# Minibinder design against a Roseobacteraceae head decoration protein

Target, the head decoration protein: MAFFADTILDAGLQYLRDKVNEMHITSAEATTYTEATSTLTLANKAAPALSAQADYGGAGAGRKVEVATFTDGTVTATGTGSHYALVDTVGLELVATGALSATQALTNGNPLSLTQALPLVLNDAVAI

Starting minibinder: SLRDAQDSLAELIRALREDKEERLSWRLVLGFSEFSNSKDRKERRKIHKELRRNTKKEAKNFPKRLQRKVRKVLRDFDRYYREVMS

Co-folded model of the target and the binder:
């Protein structure tokens, strides 16, 4: 049974859609804007496309927004990408982070590709 | 209980949206979701501490009506947190 209405989860996701204007692949989970965009970043994609809010996990389980696939991102440092970070470069805000489903070896000078859409999920709250 | 904390949070979220306080709305929904889906006492303690601190900071200059709703959410969440961690 859902504890949050979809409209509440979607309002949360709308903030992400409104603010996010740059995606980074990082070597560890960033906890600040500077970590995401400088200290830990290995690659970035400017102006990533984010989908409209959609159902995730069936009725009442959660909602999502997806970062659309792309082939034209920029690898800026060689290393192993383990996390993503979504930022707002105008407000200098780290908006969201998460682990990649699998680590990705990145080589400076190569383009960054996202070959499967990246789900950004808000799960409904569950009893502990 | 979780239900009480979620009810007060839902009421606060609707009021925040009416007043265009969208950053706190996003942080609260994300924080409750992360807390309820955590499996580690260390993670729960971290999430609880951060959520309280950030919420108080964001709400410092809110109108009294919103501040009352924030205090209710924090009380209900603290009660739920204590139940979970006992």
């Amino acid at each position: 049974m859902a504890f949050f209405a979809d409209t509440i989860l979607d309002a949360g996701l709308q903030y992400l859609r409104d603010k996010v204007n740059e995606m980074h692949i990082t070597s560890a989970e960033a906890t600040t804007y500077t970590e995401a965009t400088s200290t830990l970043t290995l690659a970035n994609k400017a102006a990533p496309a984010l989908s409209a809010q959609a159902d995730y996990g069936g009725a009442g389980a959660g909602r999502k927004v997806e970062v659309a696939t792309f082939t034209d991102g920029t690898v800026t440092a060689t290393g192993t990408g383990s996390h993503y970070a979504l930022v707002d470069t105008v407000g200098l805000e780290l908006v969201a982070t998460g682990a990649l489903s699998a680590t990705q070896a990145l080589t400076n000078g190569n383009p960054l590709s996202l070959t499967q859409a990246l789900p950004l999920v808000l799960n409904d709250a569950v009893a502990i | 209980s979780l239900r009480d904390a979620q009810d007060s949070l839902a009421e606060l979220i609707r009021a925040l949206r009416e007043d265009k306080e969208e950053r706190l709305s996003w942080r609260l929904v994300l924080g409750f979701s992360e807390f309820s889906n955590s499996k580690d006492r260390k993670e729960r303690r971290k999430i609880h501490k951060e959520l309280r601190r950030n919420t108080k900071k964001e709400a410092k200059n809110f109108p009294k009506r919103l501040q009352r709703k924030v205090r209710k959410v924090l009380r209900d969440f603290d009660r739920y947190y204590r139940e979970v961690m006992s």

All structures and effects on binding described here came from computation, not experiment.

## Contacts around the target's Ile8 and Tyr15

Round 1 made R23T and V29M in the starting design, the initial template, and gave a poorer predicted binder. In the binder's helix 2, Arg23 had lain against the target's Tyr15 and formed a salt bridge with its Glu93, while Val29 touched its Ile8 and Leu9. Threonine cannot make that bridge and methionine needs more room, but with no reliable pose, neither could be singled out.

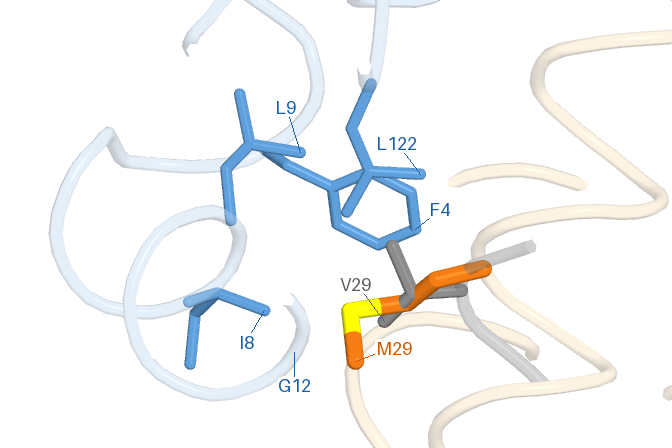
V29M near the target's Ile8 and Leu9, with the old side chain gray, the new one orange and target residues blue. In every panel, a dashed line is a polar contact in that particular model; the text follows the consensus of the predictions, so the two can differ.

In round 2, R3M and R17Q left predicted binding about the same, so the template stayed. In helix 1, position 3 had no stable contact either way, and Gln17 rested on the target's Ala11 as arginine had. That contact apparently needed no positive charge.

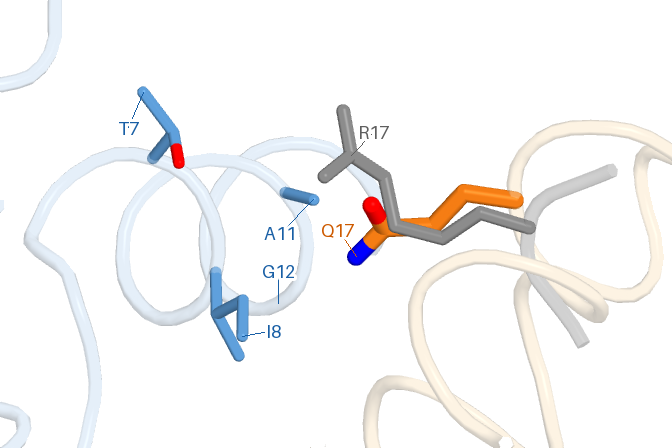
R17Q beside the target's Ile8 and Ala11.

## The two ends of the target chain

F32Y and V84A, in round 3, made little difference to predicted binding and were not kept. Tyr32 preserved the binder's ring contact with the target's Phe4, and the smaller Ala84, in helix 4, still reached the target's Ile128.

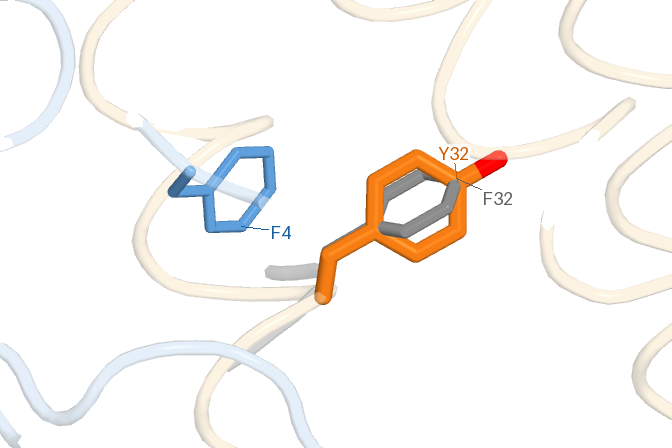
F32Y next to the target's Phe4.

## Helix 1 and the middle of helix 2

Round 4 combined R3I, R14M and R17Q for neither a better nor a poorer predicted binder. The binder's Ile3 found no partner, Met14 only grazed the target's Ile8, and Gln17 kept the contact with its Ala11. The added hydrophobic groups seemed to bury little surface, and the template stood.

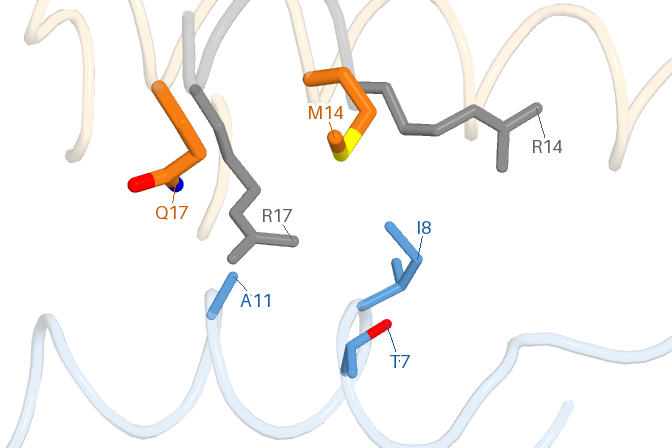
R17Q and R14M near the target's Thr7, Ile8 and Ala11.

W26V with F35L produced a poorer predicted binder in round 5. The binder's Trp26 had covered the target's Gly12, Tyr15, Leu16 and Leu122 and hydrogen-bonded to the backbone of its Val95, while Phe35 had touched the target's Ile128. No dependable pose emerged. Valine has neither the indole's breadth nor its NH donor, a plausible cause, though F35L may have contributed.

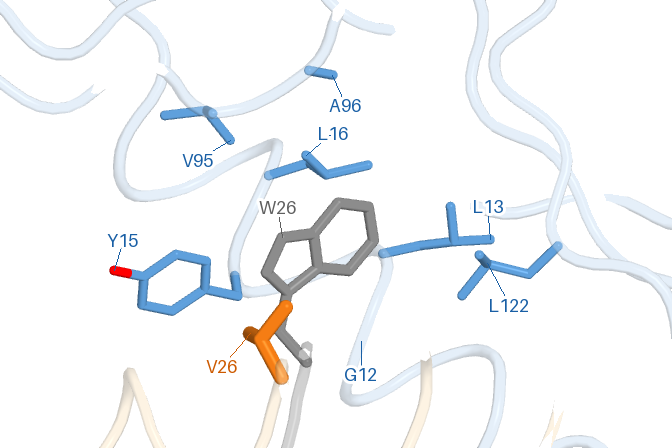
W26V among the target's Gly12, Tyr15, Leu16, Val95 and Leu122.

Round 6 introduced Q6G, R27L and F32M, with no real change in predicted binding or to the template. Gly6 kept only a trace of glutamine's contact with the target's Phe3, and Met32 replaced phenylalanine against the target's Phe4. Leu27 gave up arginine's salt bridge to the target's Glu93 and hydrogen bonds to the backbone of its Leu94 and Val95. Those polar links looked dispensable, at least in this combination.

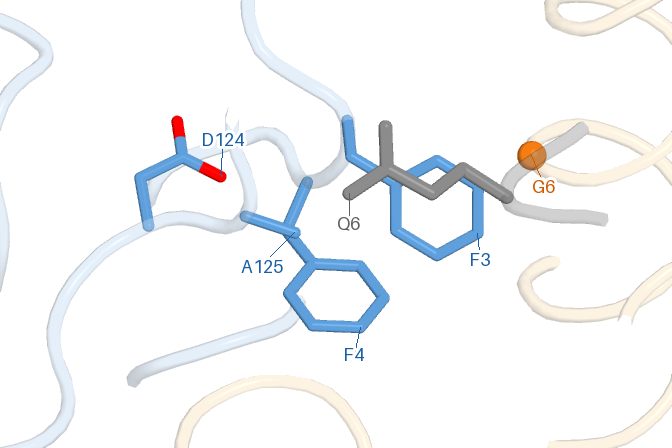
Q6G near the target's Phe3 and Phe4.

R3L, R17F and E22I made round 7's variant a poorer predicted binder. The binder's Arg3 had been free, Arg17 had touched the target's Ala11, and Glu22 had lain on the target's Tyr15, close to its like-charged Asp18. Any relief from removing that repulsion was not apparent. The variant could not be placed with confidence, leaving the cause open.

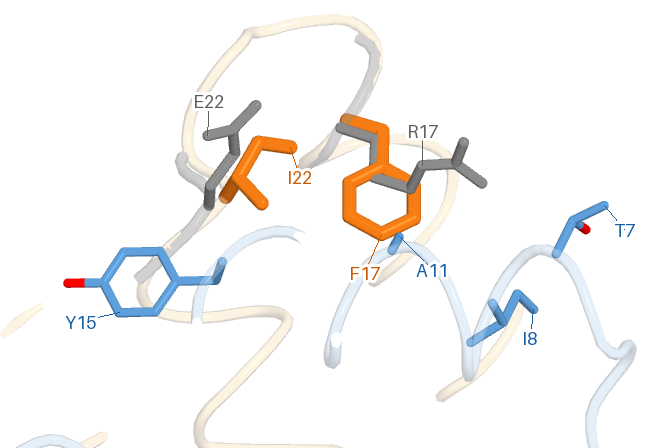
E22I and R17F laid onto the template's pose, near the target's Ala11 and Tyr15.

## The flanks near the target's Phe3 and Asn123

Round 8, with Q6H and R44Q, yielded a poorer predicted binder and no trustworthy pose. The binder's Gln6 had touched the target's Phe3, and Arg44, in helix 3, had just brushed the target's Ile128. Since glycine had been tolerated at position 6, loss of glutamine alone seemed an unlikely explanation.

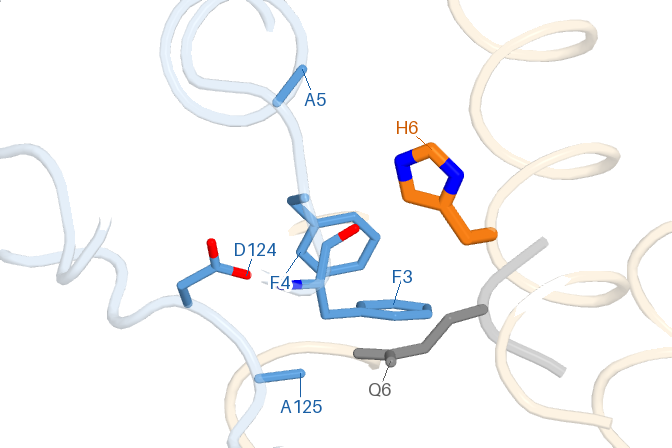
Q6H beside the target's Phe3, Phe4 and Ala5.

Predicted binding held level in round 9 with R3E, N37Q and K72R, which were set aside. Binder positions 3 and 72 stayed out of contact. Where Asn37 had only skimmed the target, the longer Gln37 lay against its Asn123 and hydrogen-bonded to the backbone of its Asp124. The binder's Arg27 meanwhile lost its bond to the target's Val95, perhaps offsetting the gain.

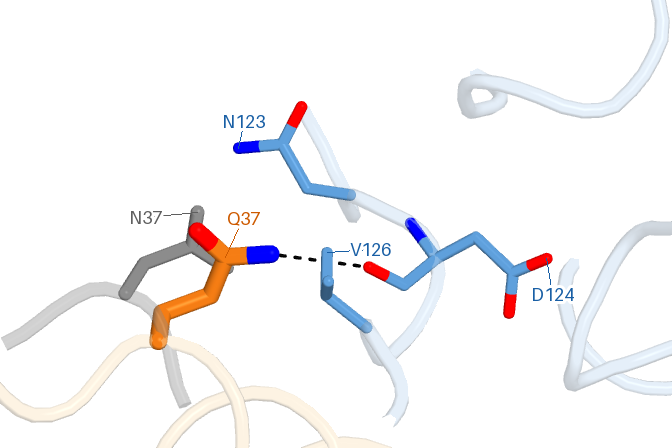
N37Q by the target's Asn123, Asp124 and Val126.

## The patches at the target's Gly12 and Phe3

Round 10 paired Q6A with W26R, and the result was a poorer predicted binder with no reliable pose. Alanine shortened the side chain that had met the target's Phe3. Arginine put a charge where tryptophan had covered the largely nonpolar patch at the target's Gly12 and Leu16, probably the costlier change.

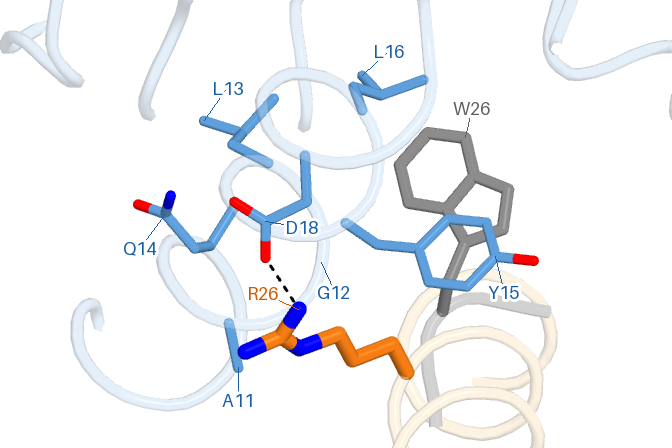
W26R near the target's Gly12, Tyr15 and Leu16.

L2R and R3D, in round 11, gave an about equal predicted binder, and the template was retained. Arg2 touched the target's Phe3 as leucine had, presumably through its aliphatic stem. Binder position 3 remained unengaged despite the reversed charge.

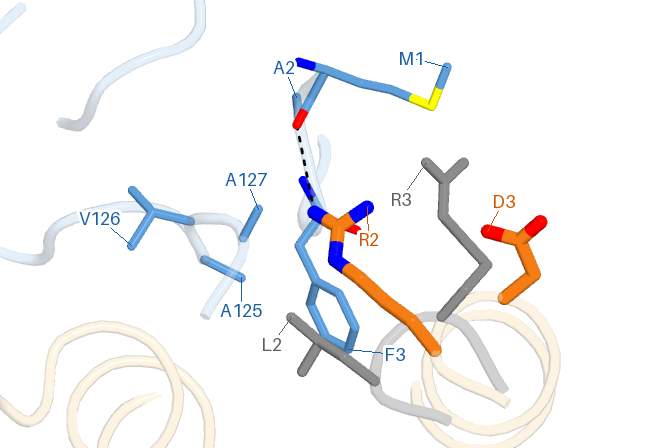
L2R and R3D near the target's Ala2, Phe3 and Ala127.

Round 12 brought A5L, R14E and S38A and gave a better predicted binder, which became the template. The binder's Ala5 had made no steady contact, whereas Leu5 reached the target's Phe3, as Leu9 of the binder now did too. Glu14 and the loop residue Ala38, like their predecessors, had no stable partner. The binder's Val29 gained the target's Phe4, and Trp26 traded the target's Leu122 for its Leu13. Better nonpolar cover of the two phenylalanines was a likely reason, though no mutation was tested alone.

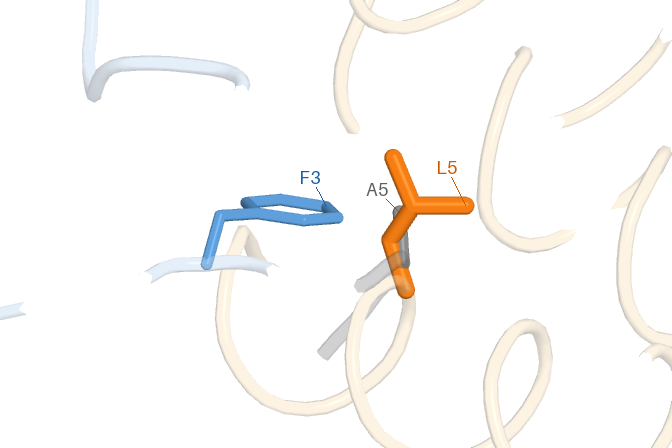
A5L next to the target's Phe3.

## The surface around the target's Leu122 and Phe4

With R17K, W26N and S33V, round 13 gave a far poorer predicted binder whose pose was uncertain. Arg17 had touched the target's Ala11, and Ser33 had hydrogen-bonded to the backbone of the target's Asn123, which valine's side chain cannot do. Small, polar asparagine was also unlikely to replace Trp26 across the target's Gly12, Leu13, Tyr15 and Leu16.

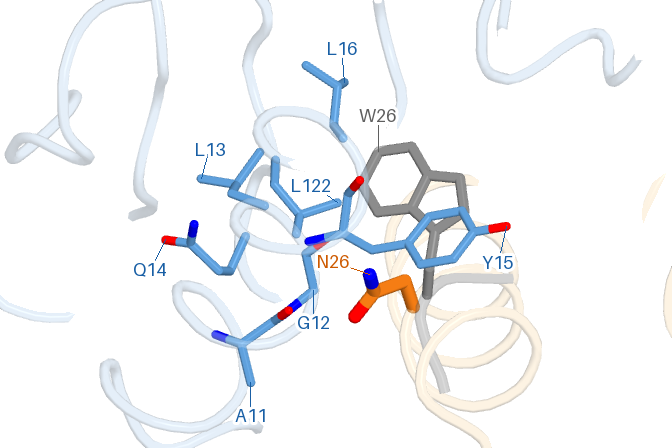
W26N laid onto the template's pose, near the target's Gly12, Leu13, Tyr15 and Leu16.

Q6F, N37L and V84I also made a much poorer predicted binder, in round 14. In the template, Gln6 had met the target's Phe3, Asn37 had hydrogen-bonded to the backbone of its Asp124, and Val84 had touched its Ile128. Crowding at position 6 or the loss of a polar group at 37 might have been responsible, but there was no credible pose to check.

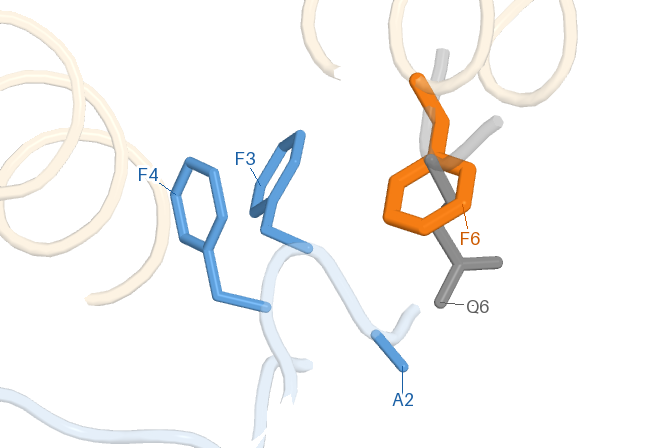
Q6F beside the target's Ala2, Phe3 and Phe4.

Round 15 tested F32M and S33V, and this far better predicted binder became the template. Met32 stayed on the target's Phe4, while Val33 exchanged serine's hydrogen bond to the target's Asn123 for nonpolar contact with its Leu122. The pose shifted: the binder's Gln6 and Leu9 left the target's Phe3, and Gln6 settled on the target's Phe4 and Ile8, hydrogen-bonding to the backbone of its Ala5. Both mutations had appeared earlier in other combinations without benefit, so the gain may have depended on their pairing and on keeping Trp26.

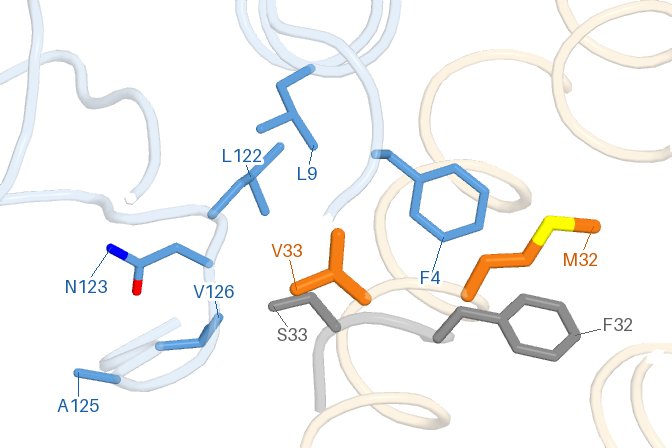
S33V and F32M near the target's Phe4, Leu9, Leu122 and Asn123.

In round 16, L30F and K46R led to a far poorer predicted binder. Phe30 pressed on the target's Leu122, which leucine had hardly reached, and position 46 remained out of contact. The binder's Arg44 and Val84 picked up the target's Ile128, but Gln6 lost its hold on the target's Ala5 and Ile8. The larger ring may have unsettled helix 1's fit.

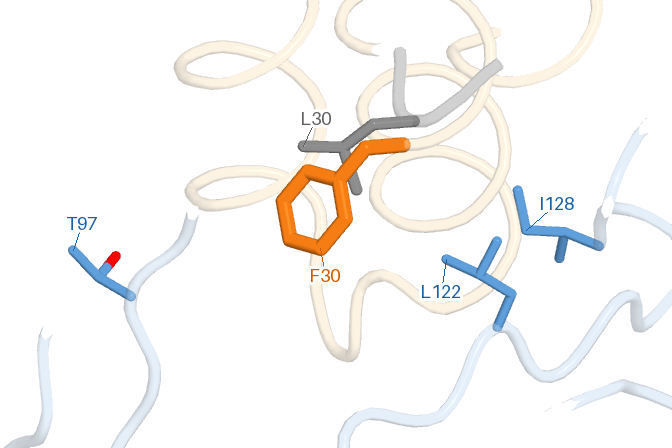
L30F near the target's Thr97, Leu122 and Ile128.

Round 17's Q6G, W26N and K72R resulted in a much poorer predicted binder with no dependable pose. Binder position 72 had been uninvolved, but the other mutations removed two well-connected side chains: Gln6 on the target's Phe4, Ala5 and Ile8, and Trp26 across its Gly12, Tyr15, Leu16, Val95 and Leu122. Glycine's tolerance in round 6 predated Gln6's new role.

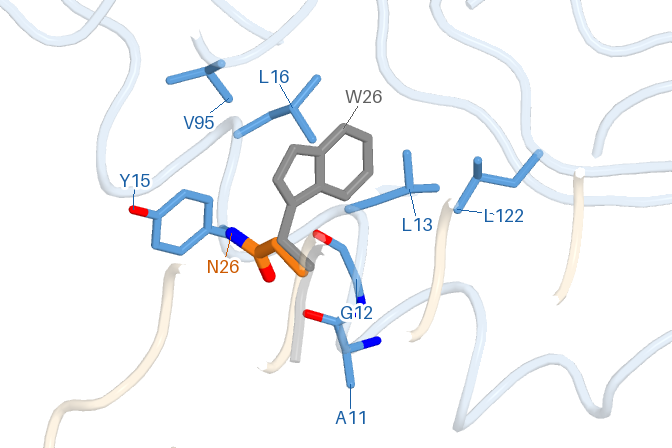
W26N laid onto the template's pose, near the target's Gly12, Tyr15, Val95 and Leu122.

W26N and L30F together gave a far poorer predicted binder in round 18. Asn26 kept only the target's Tyr15 and lost the hydrogen bond to its Val95. Phe30 spread onto the target's Gly12, Leu16 and Leu122, partly filling the vacated space, but the pose moved and the binder's Gln6 lost its contacts. A nearby ring apparently could not substitute for the tryptophan.

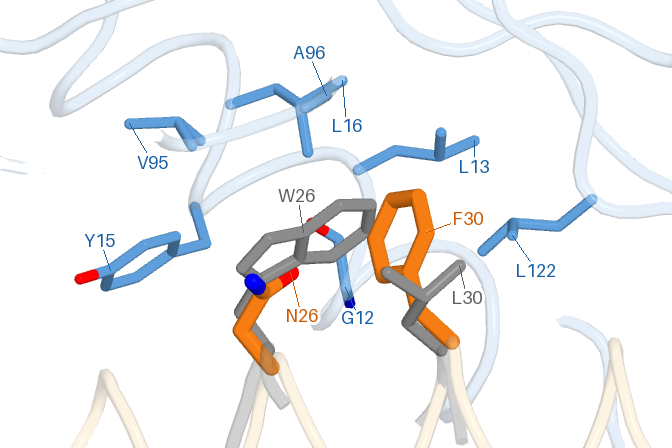
W26N and L30F among the target's Gly12, Tyr15, Leu16 and Leu122.

## What the target wants from a binder

The best design was the round 15 template, a far better predicted binder than the start, with a confidently modelled interface. It carried A5L, R14E, F32M, S33V and S38A.

Final sequence: SLRDLQDSLAELIEALREDKEERLSWRLVLGMVEFSNAKDRKERRKIHKELRRNTKKEAKNFPKRLQRKVRKVLRDFDRYYREVMS

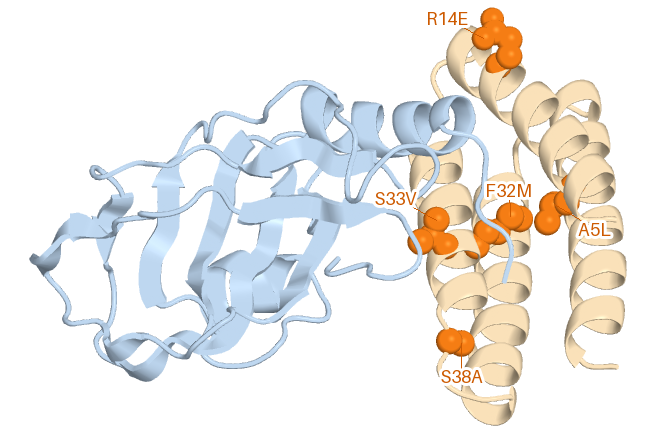
The final complex, with the target pale blue, the binder pale orange and side chains that differ from the start as orange spheres.

The predictions favored tryptophan at binder position 26, covering the target's Gly12, Tyr15, Leu16 and Leu122 and hydrogen-bonding to its Val95 backbone. Every variant that replaced it was a poorer predicted binder, though each carried other mutations.

Around it, they favored modest nonpolar side chains: Val29 on the target's Leu9 and Gly12, Val33 on its Leu122, and Met32 and the binder's own Leu9 on its Phe4. Leu5 arrived with an improvement but was not among the final contacts. Polar residues lined the edges, with Gln6 and Asn37 bonding to target backbone and Glu22 and Arg23 lying on the target's Tyr15. Arg27 formed a salt bridge with the target's Glu93, but had seemed replaceable earlier.

The predictions argued against shrinking or charging position 26 and, more tentatively, against rings at positions 6 and 30. Changes at position 3, away from the target, showed no benefit.